# Nanobody design against a Bacillaceae DUF1659 protein

The target was a DUF1659 domain-containing protein from Bacillaceae, possibly a single domain of it.

Target sequence: MNRESLINKNLIVAIEEGLDEKGKPIVKRYTYSNIKDDATPADLSLAANAIADLYNGLPYQFRTVNTNILV

Starting nanobody (VHH): QVQLVESGGGLVQAGGSLRLSCAASGFTSGIYYMGWYRQAPGKEREFVAAIEIRRGNLYYADSVKGRFTISRDNAKNTVYLQMNSLKPEDTAVYYCAVLGYDPYTDDGEYDYWGQGTQVTVSS

In silico complex, binder last:
Amino acid sequence: MNRESLINKNLIVAIEEGLDEKGKPIVKRYTYSNIKDDATPADLSLAANAIADLYNGLPYQFRTVNTNILV
Amino acid sequence: QVQLVESGGGLVQAGGSLRLSCAASGFTSGIYYMGWYRQAPGKEREFVAAIEIRRGNLYYADSVKGRFTISRDNAKNTVYLQMNSLKPEDTAVYYCAVLGYDPYTDDGEYDYWGQGTQVTVSS
């Protein structure tokens, strides 16, 4: 039977901070490593929004990056 | 399906005015920026103006400040570019550009571009 085992979870908070002089969007990505295995999507969303409120700009995207080993 | 429909281009004499519009449809996750770029023959595409949808912040290239005004219809995903005091140097194809919340778009890039509308300013 195929199983995945989570070995790393990162939370990425992307903040949009306006346009540069050429009109291109400025997106800053902040990575928070070593997120608990049992963090729920609701917990992650709450934390990501709280983090985003600390920056100048607007939340653009929140994502998780999960690395699993196949066993 | 995402669509951008530009209109309002044409031929105008120097000192005249034109109003461009760009109607966006098919954006299910919303729109972050709408704006305008232009490209004259033999030149690179350059920024003209943009509006950030959520906060209403406005951005203008130095070459158009005081002459062009970008605005938005709050009831629609439509943006307008009022171009006053037009100069021959404003002659170009004007492209609408949209940044949505598409997860596949590279940072620093716009998701979608219109087909362009020609603006010609005669001396």
């Amino acid at each position: 039977m195929n199983r995945e085992s989570l070995i790393n979870k990162n939370l990425i908070v992307a903040i949009e901070e306006g346009l540069d002089e050429k009109g291109k969007p400025i997106v800053k990505r902040y990575t928070y490593s070593n997120i608990k295995d049992d963090a729920t999507p609701a917990d992650l969303s709450l934390a990501a929004n709280a983090i985003a409120d600390l920056y100048n700009g607007l939340p653009y995207q929140f994502r998780t990056v999960n690395t699993n080993i196949l066993v | 399906q995402v669509q951008l429909v530009e209109s309002g281009g044409g031929l105008v004499q120097a000192g005249g005015s034109l109003r461009l519009s760009c109607a966006a449809s098919g954006f299910t996750s919303g729109i972050y920026y709408m704006g305008w770029y232009r490209q004259a023959p033999g030149k690179e595409r350059e920024f003209v103006a943009a509006i950030e949808i959520r906060r209403g912040n406005l951005y203008y290239a130095d070459s158009v400040k005081g002459r062009f005004t970008i605005s938005r219809d709050n009831a629609k995903n439509t943006v307008y570019l009022q171009m006053n005091s037009l100069k021959p140097e404003d002659t170009a194809v004007y492209y609408c550009a949209v940044l949505g919340y598409d997860p596949y778009t590279d940072d620093g890039e716009y998701d979608y571009w219109g087909q362009g509308t020609q603006v010609t300013v005669s001396s």

The site lay mostly on target strands, in two stretches: Glu16 to Arg29, and Gly57 to Arg63. Numbering is sequential along each chain and follows no antibody scheme. All structures and binding effects here were computed, and none was measured.

At the start, binder Tyr33 in CDR1, Tyr59 in CDR2 and framework Tyr37 and Phe47 met the first stretch. Binder Arg54 and Arg55 in CDR2 and Tyr101 in CDR3 met the second. In each step, a script swapped binder residues in the reference, the best design so far.

## CDR1 and target Glu16

Step 1 was p.Tyr32Arg, replacing a tyrosine that had no lasting contact with the target. The variant was predicted to bind about as well as the reference and was not kept. Arg32 formed a salt bridge with target Glu16, but an exposed charge pair may gain little over contact with water.

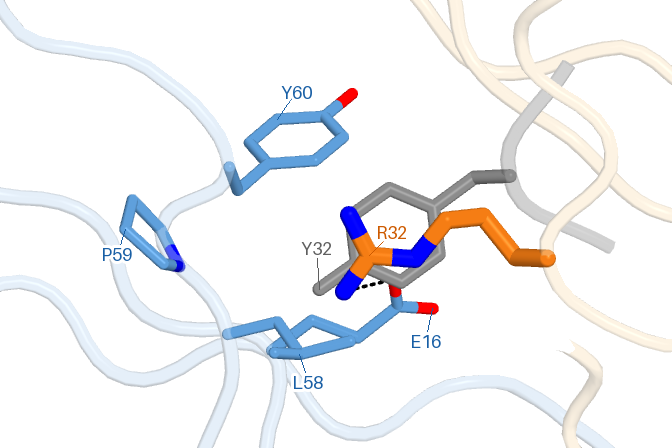
The p.Tyr32Arg swap, with the old side chain gray, the new one orange, and target Glu16, Leu58, Pro59 and Tyr60 blue. These views use one predicted model apiece and draw its polar contacts as dashes; the text goes by what most predictions agree on, which may be fewer bonds.

Step 2, p.Tyr33Lys, replaced a tyrosine that hydrogen-bonded to target Glu16 and lay against Glu16, Gly18 and Leu19. Against the reference, its predicted binding was judged far worse. The variant could not be placed reliably on the target. A flexible lysine probably could not stand in for the flat ring.

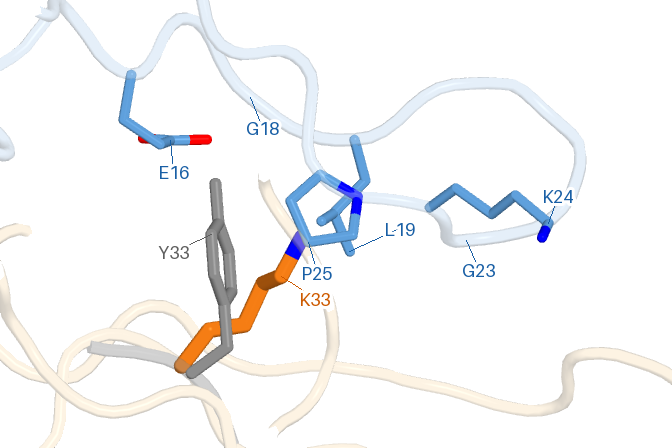
The p.Tyr33Lys variant laid onto the earlier pose, near target Glu16, Gly18 and Leu19.

Step 3 combined p.Tyr32Arg/p.Tyr33His/p.Gly100Arg. Of the old residues, only Tyr33 steadily touched the target. Computed binding strength seemed level with the reference, which stayed in place. His33 kept the hydrogen bond to target Glu16 and contact with Leu19. Arg32 reached target Glu16, Tyr60 and the Pro59 backbone, while Arg100 found no stable partner. Binder Tyr37 lost its bond to the target Gly23 backbone, so gains and losses may have cancelled.

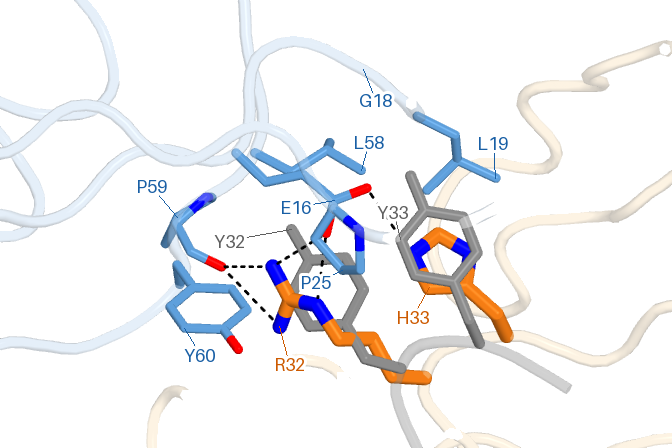
The p.Tyr32Arg/p.Tyr33His swaps, with target residues including Glu16, Leu19, Pro59 and Tyr60.

## CDR3 and target Pro25

Step 4, p.Glu109Phe, changed a glutamate that only grazed target Pro25. The prediction classed it as affinity-enhancing, and it became the reference. Phe109 settled against target Glu16, Pro25, Val27 and Tyr60. The ring likely covered this largely nonpolar patch better than a carboxylate, which is costly to take out of water.

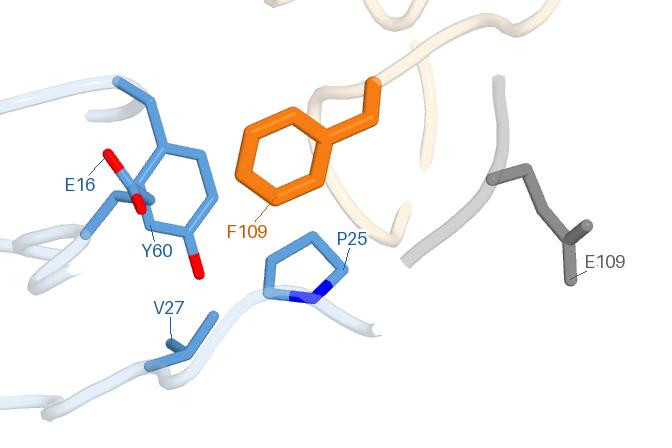
The p.Glu109Phe swap, with the old binder laid onto the new pose, beside target Glu16, Pro25, Val27 and Tyr60.

## The loops around target Glu16, Leu58 and Arg63

Step 5, p.Glu52Arg, reversed a negative charge that sat close to the likewise negative target Glu16. The variant was expected to bind less tightly than the reference. Arg52 made a salt bridge and a backbone hydrogen bond with target Glu16 and touched Leu58. However, binder Asp106 lost its backbone hydrogen bond to target Arg63, which may have outweighed the local gain.

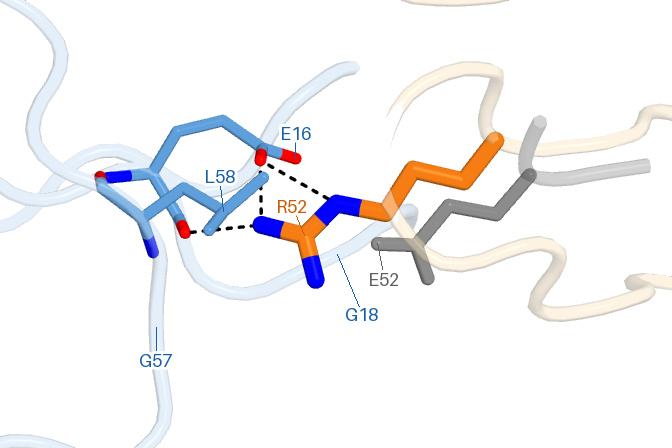
The p.Glu52Arg swap beside target Glu16, Gly18, Gly57 and Leu58.

Step 6 repeated p.Tyr32Arg, now in a design where Tyr32 rested on target Tyr60. Its modelled binding was judged better than that of the reference, and the swap was carried forward with Phe109. Arg32 lay against target Leu58, and binder Glu52 no longer sat close to target Glu16. Reduced repulsion may have helped, and the contrast with step 1 suggested that the swap's value depended on its surroundings.

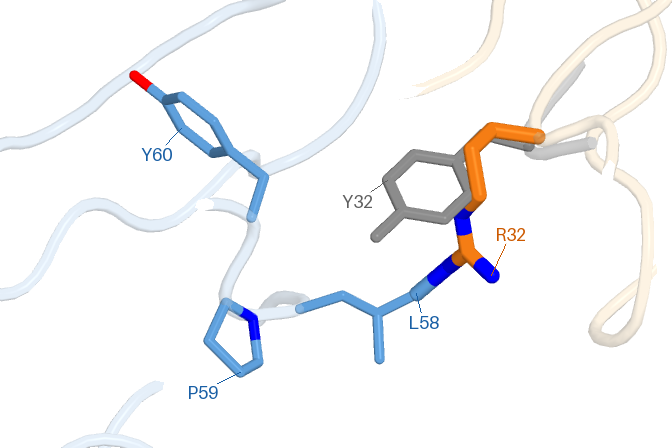
The p.Tyr32Arg swap beside target Leu58, Pro59 and Tyr60.

Step 7, p.Asp107Glu, lengthened an acidic side chain that brushed target Arg29 and Tyr60. Predicted binding strength seemed lower than for the reference. Glu107 had only marginal contact with target Tyr60, and so small a change did not explain the loss.

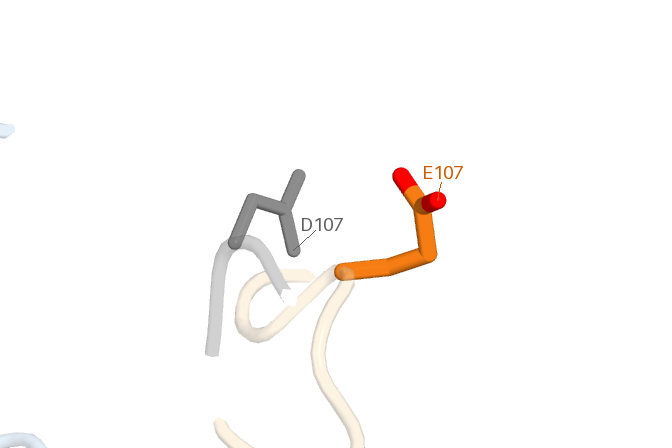
The p.Asp107Glu swap, with no target residue near enough to draw.

Step 8 returned to p.Glu52Arg, with Glu52 now just skimming target Leu58. It was classed as strongly affinity-reducing in the prediction. Arg52 again paired with target Glu16 and touched Leu58, while binder Arg32 and Tyr101 gained hydrogen bonds to the target backbone. These apparent gains left the result unexplained.

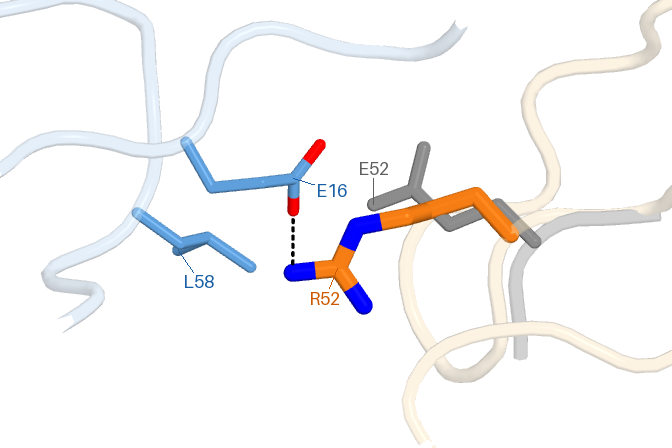
The p.Glu52Arg swap beside target Glu16 and Leu58.

Step 9, p.Asp106Pro, replaced a residue that held target Arg63 through both a backbone hydrogen bond and a salt bridge. The variant was predicted to bind less tightly than the reference. Pro106 kept the backbone bond, making the lost salt bridge the likely cost. Binder Asp62 also came close to the like-charged target Glu21.

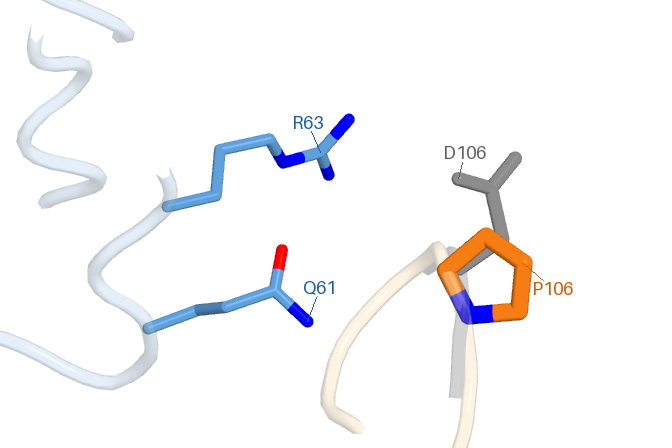
The p.Asp106Pro swap beside target Gln61 and Arg63.

## The surface around target Tyr60 and Pro25

Step 10 combined p.Arg32Ile/p.Tyr33Leu/p.Tyr101Phe. The old residues touched, respectively, target Leu58, the target Glu16, Gly18 and Leu19 patch, and target Tyr60. Compared with the reference, its computed binding was judged far worse. No dependable pose emerged. Losing the ring at binder position 33 was a plausible cause, given step 2, but no swap was isolated.

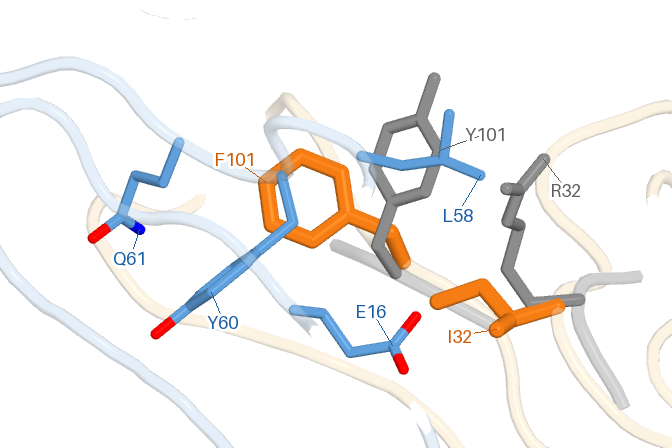
The p.Arg32Ile/p.Tyr101Phe swaps laid onto the earlier pose, with target Glu16, Leu58, Tyr60 and Gln61.

Step 11, p.Tyr101Leu, changed only the ring that leaned on target Tyr60. Modelled binding strength seemed level with the reference, and the swap was not kept. Leu101 preserved that contact, suggesting that an aliphatic side chain sufficed. Binder Arg32 gained a bond to the target Pro59 backbone, while binder Glu52 was again near target Glu16.

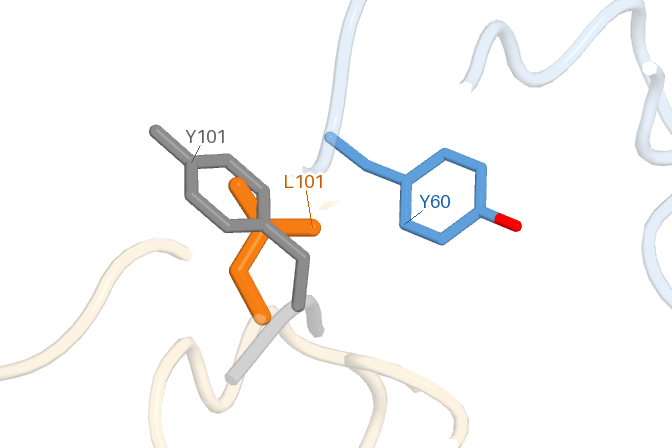
The p.Tyr101Leu swap beside target Tyr60.

Step 12 combined p.Arg54Ile/p.Leu99Ile/p.Tyr101Ile. Arg54 by then had no persistent contact, Leu99 touched target Pro25, and Tyr101 touched target Tyr60. The set was predicted to be affinity-enhancing and became the reference. Ile54 reached target Leu58, and the other isoleucines kept their predecessors' partners. Binder Arg32 and Tyr33 gained hydrogen bonds to the backbones of target Pro59 and Gly18, respectively, and binder Tyr37 closed against target Gly23. Compact nonpolar side chains may have seated the loops better, though no single swap could be credited.

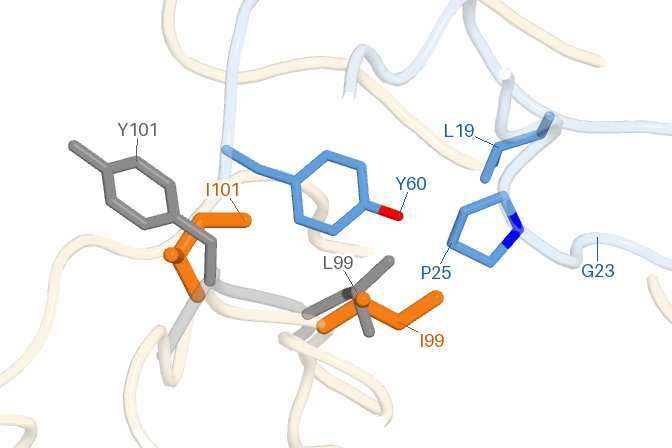
The p.Leu99Ile/p.Tyr101Ile swaps beside target Leu19, Gly23, Pro25 and Tyr60.

Step 13, p.Ile99Phe, enlarged the side chain on target Pro25. The variant was expected to bind more weakly than the reference. Phe99 still met that proline, now joined by binder Tyr33, but binder Arg32 left target Leu58 and binder Phe47 left target Leu19. The extra bulk probably shifted the surrounding interface.

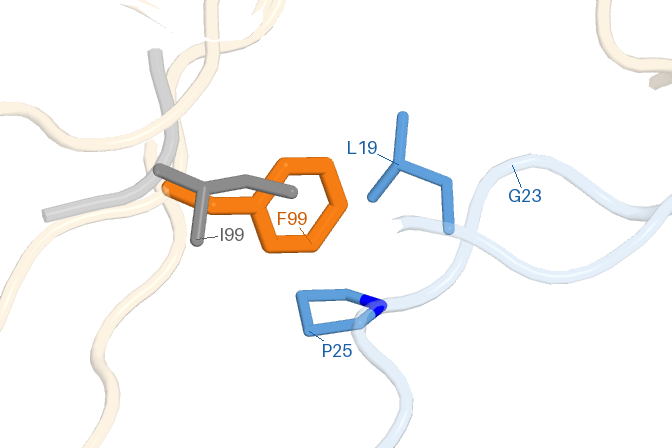
The p.Ile99Phe swap beside target Leu19, Gly23 and Pro25.

Step 14, p.Pro103Gly, replaced a proline whose backbone hydrogen-bonded to target Gln61. Its predicted binding was judged worse than that of the reference. Gly103 scarcely reached target Gln61, and binder Tyr37 lost its packing against target Gly23. Proline's rigidity likely held CDR3 in a shape suited to the backbone bond.

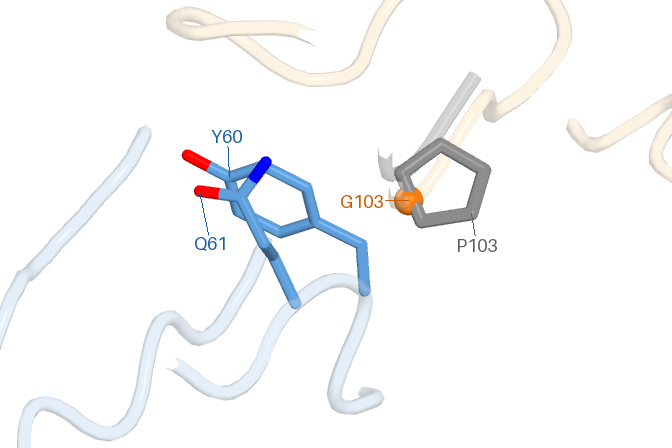
The p.Pro103Gly swap beside target Tyr60 and Gln61.

Step 15 combined p.Ala50Gly/p.Ile101Val/p.Gly108Tyr. Ala50 lightly touched target Leu19, Ile101 rested on target Tyr60, and Gly108 grazed target Tyr60 and Gln61. Computed binding strength seemed far lower than for the reference. Gly50 stayed marginal, Val101 met target Pro25, Val27 and Tyr60, and Tyr108 met target Lys24 and Pro25. Binder Tyr33 lost its bond to target Glu16, and binder Tyr37 its packing on target Gly23. CDR3 may have rearranged at its neighbours' expense, but the swaps' effects could not be separated.

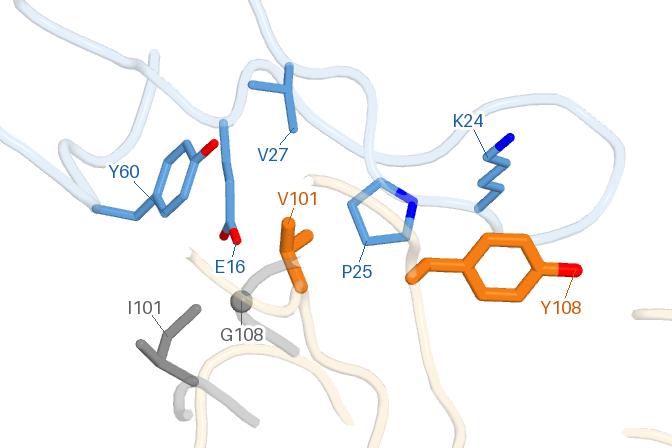
The p.Ile101Val/p.Gly108Tyr swaps, with the old binder laid onto the new pose, beside target Glu16, Lys24, Pro25, Val27 and Tyr60.

## CDR1 and CDR2 along the target Glu16 strand

Step 16, p.Tyr33Phe, removed the hydroxyl from a tyrosine that hydrogen-bonded to target Glu16 and the Gly18 backbone. The prediction classed it as affinity-neutral, and the reference stood. Phe33 still covered target Glu16, Gly18 and Leu19. The ring apparently mattered more than its hydrogen bonds, although a new salt bridge from binder Arg55 to target Glu16 may have compensated.

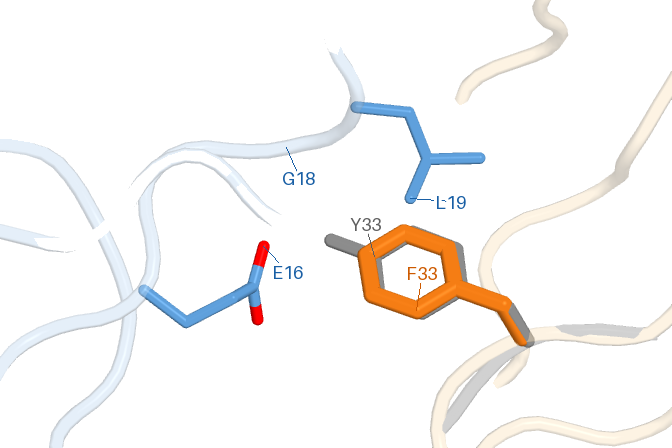
The p.Tyr33Phe swap beside target Glu16, Gly18 and Leu19.

Step 17, p.Glu52Leu, removed the negative charge next to target Glu16. The variant was predicted to bind far less tightly than the reference. Leu52 touched target Leu58, but binder Tyr33 lost its bond to target Gly18 and binder Tyr37 its packing on target Gly23. Since arginine also fared poorly, Glu52 may have supported the binder's loop arrangement in a way its target contacts did not reveal.

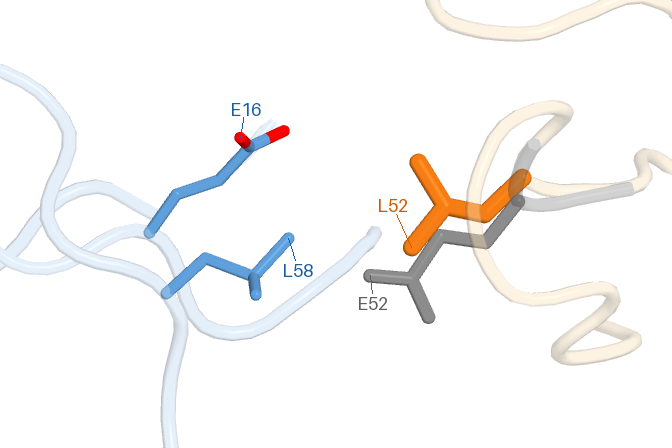
The p.Glu52Leu swap beside target Glu16 and Leu58.

## The whole interface

The best design came from step 12 and carried p.Tyr32Arg/p.Arg54Ile/p.Leu99Ile/p.Tyr101Ile/p.Glu109Phe. Its predicted binding was far better than that of the starting design, with moderate confidence in the modelled interface.

Final sequence: QVQLVESGGGLVQAGGSLRLSCAASGFTSGIRYMGWYRQAPGKEREFVAAIEIIRGNLYYADSVKGRFTISRDNAKNTVYLQMNSLKPEDTAVYYCAVIGIDPYTDDGFYDYWGQGTQVTVSS

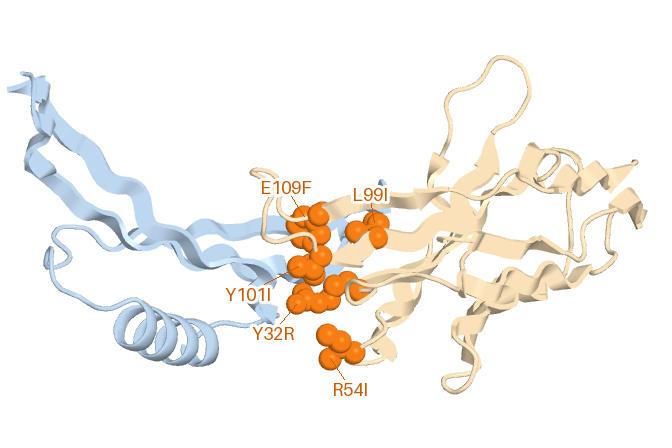
The final complex, with the target pale blue, the binder pale orange and the side chains changed from the start as orange spheres.

The predictions favored nonpolar cover of the target's strands. The clearest cases were binder Phe109 over target Pro25, Val27 and Tyr60, and an aromatic ring at binder position 33 over target Glu16, Gly18 and Leu19. Isoleucines at binder positions 54, 99 and 101 were favored as a set, facing target Leu58, Pro25 and Tyr60. Binder Arg32 helped once Phe109 was present. Binder Tyr37, Phe47, Arg55 and Tyr59 also lined the interface but were never varied.

Along target Gln61 and Arg63, the predictions favored a CDR3 making backbone hydrogen bonds from Pro103, Thr105 and Asp106, with the proline and the acid retained. They disfavored nonaromatic residues at binder position 33, a bulky ring at 99, a longer acid at 107, and arginine or leucine in place of Glu52, however unpromising its charge looked beside target Glu16.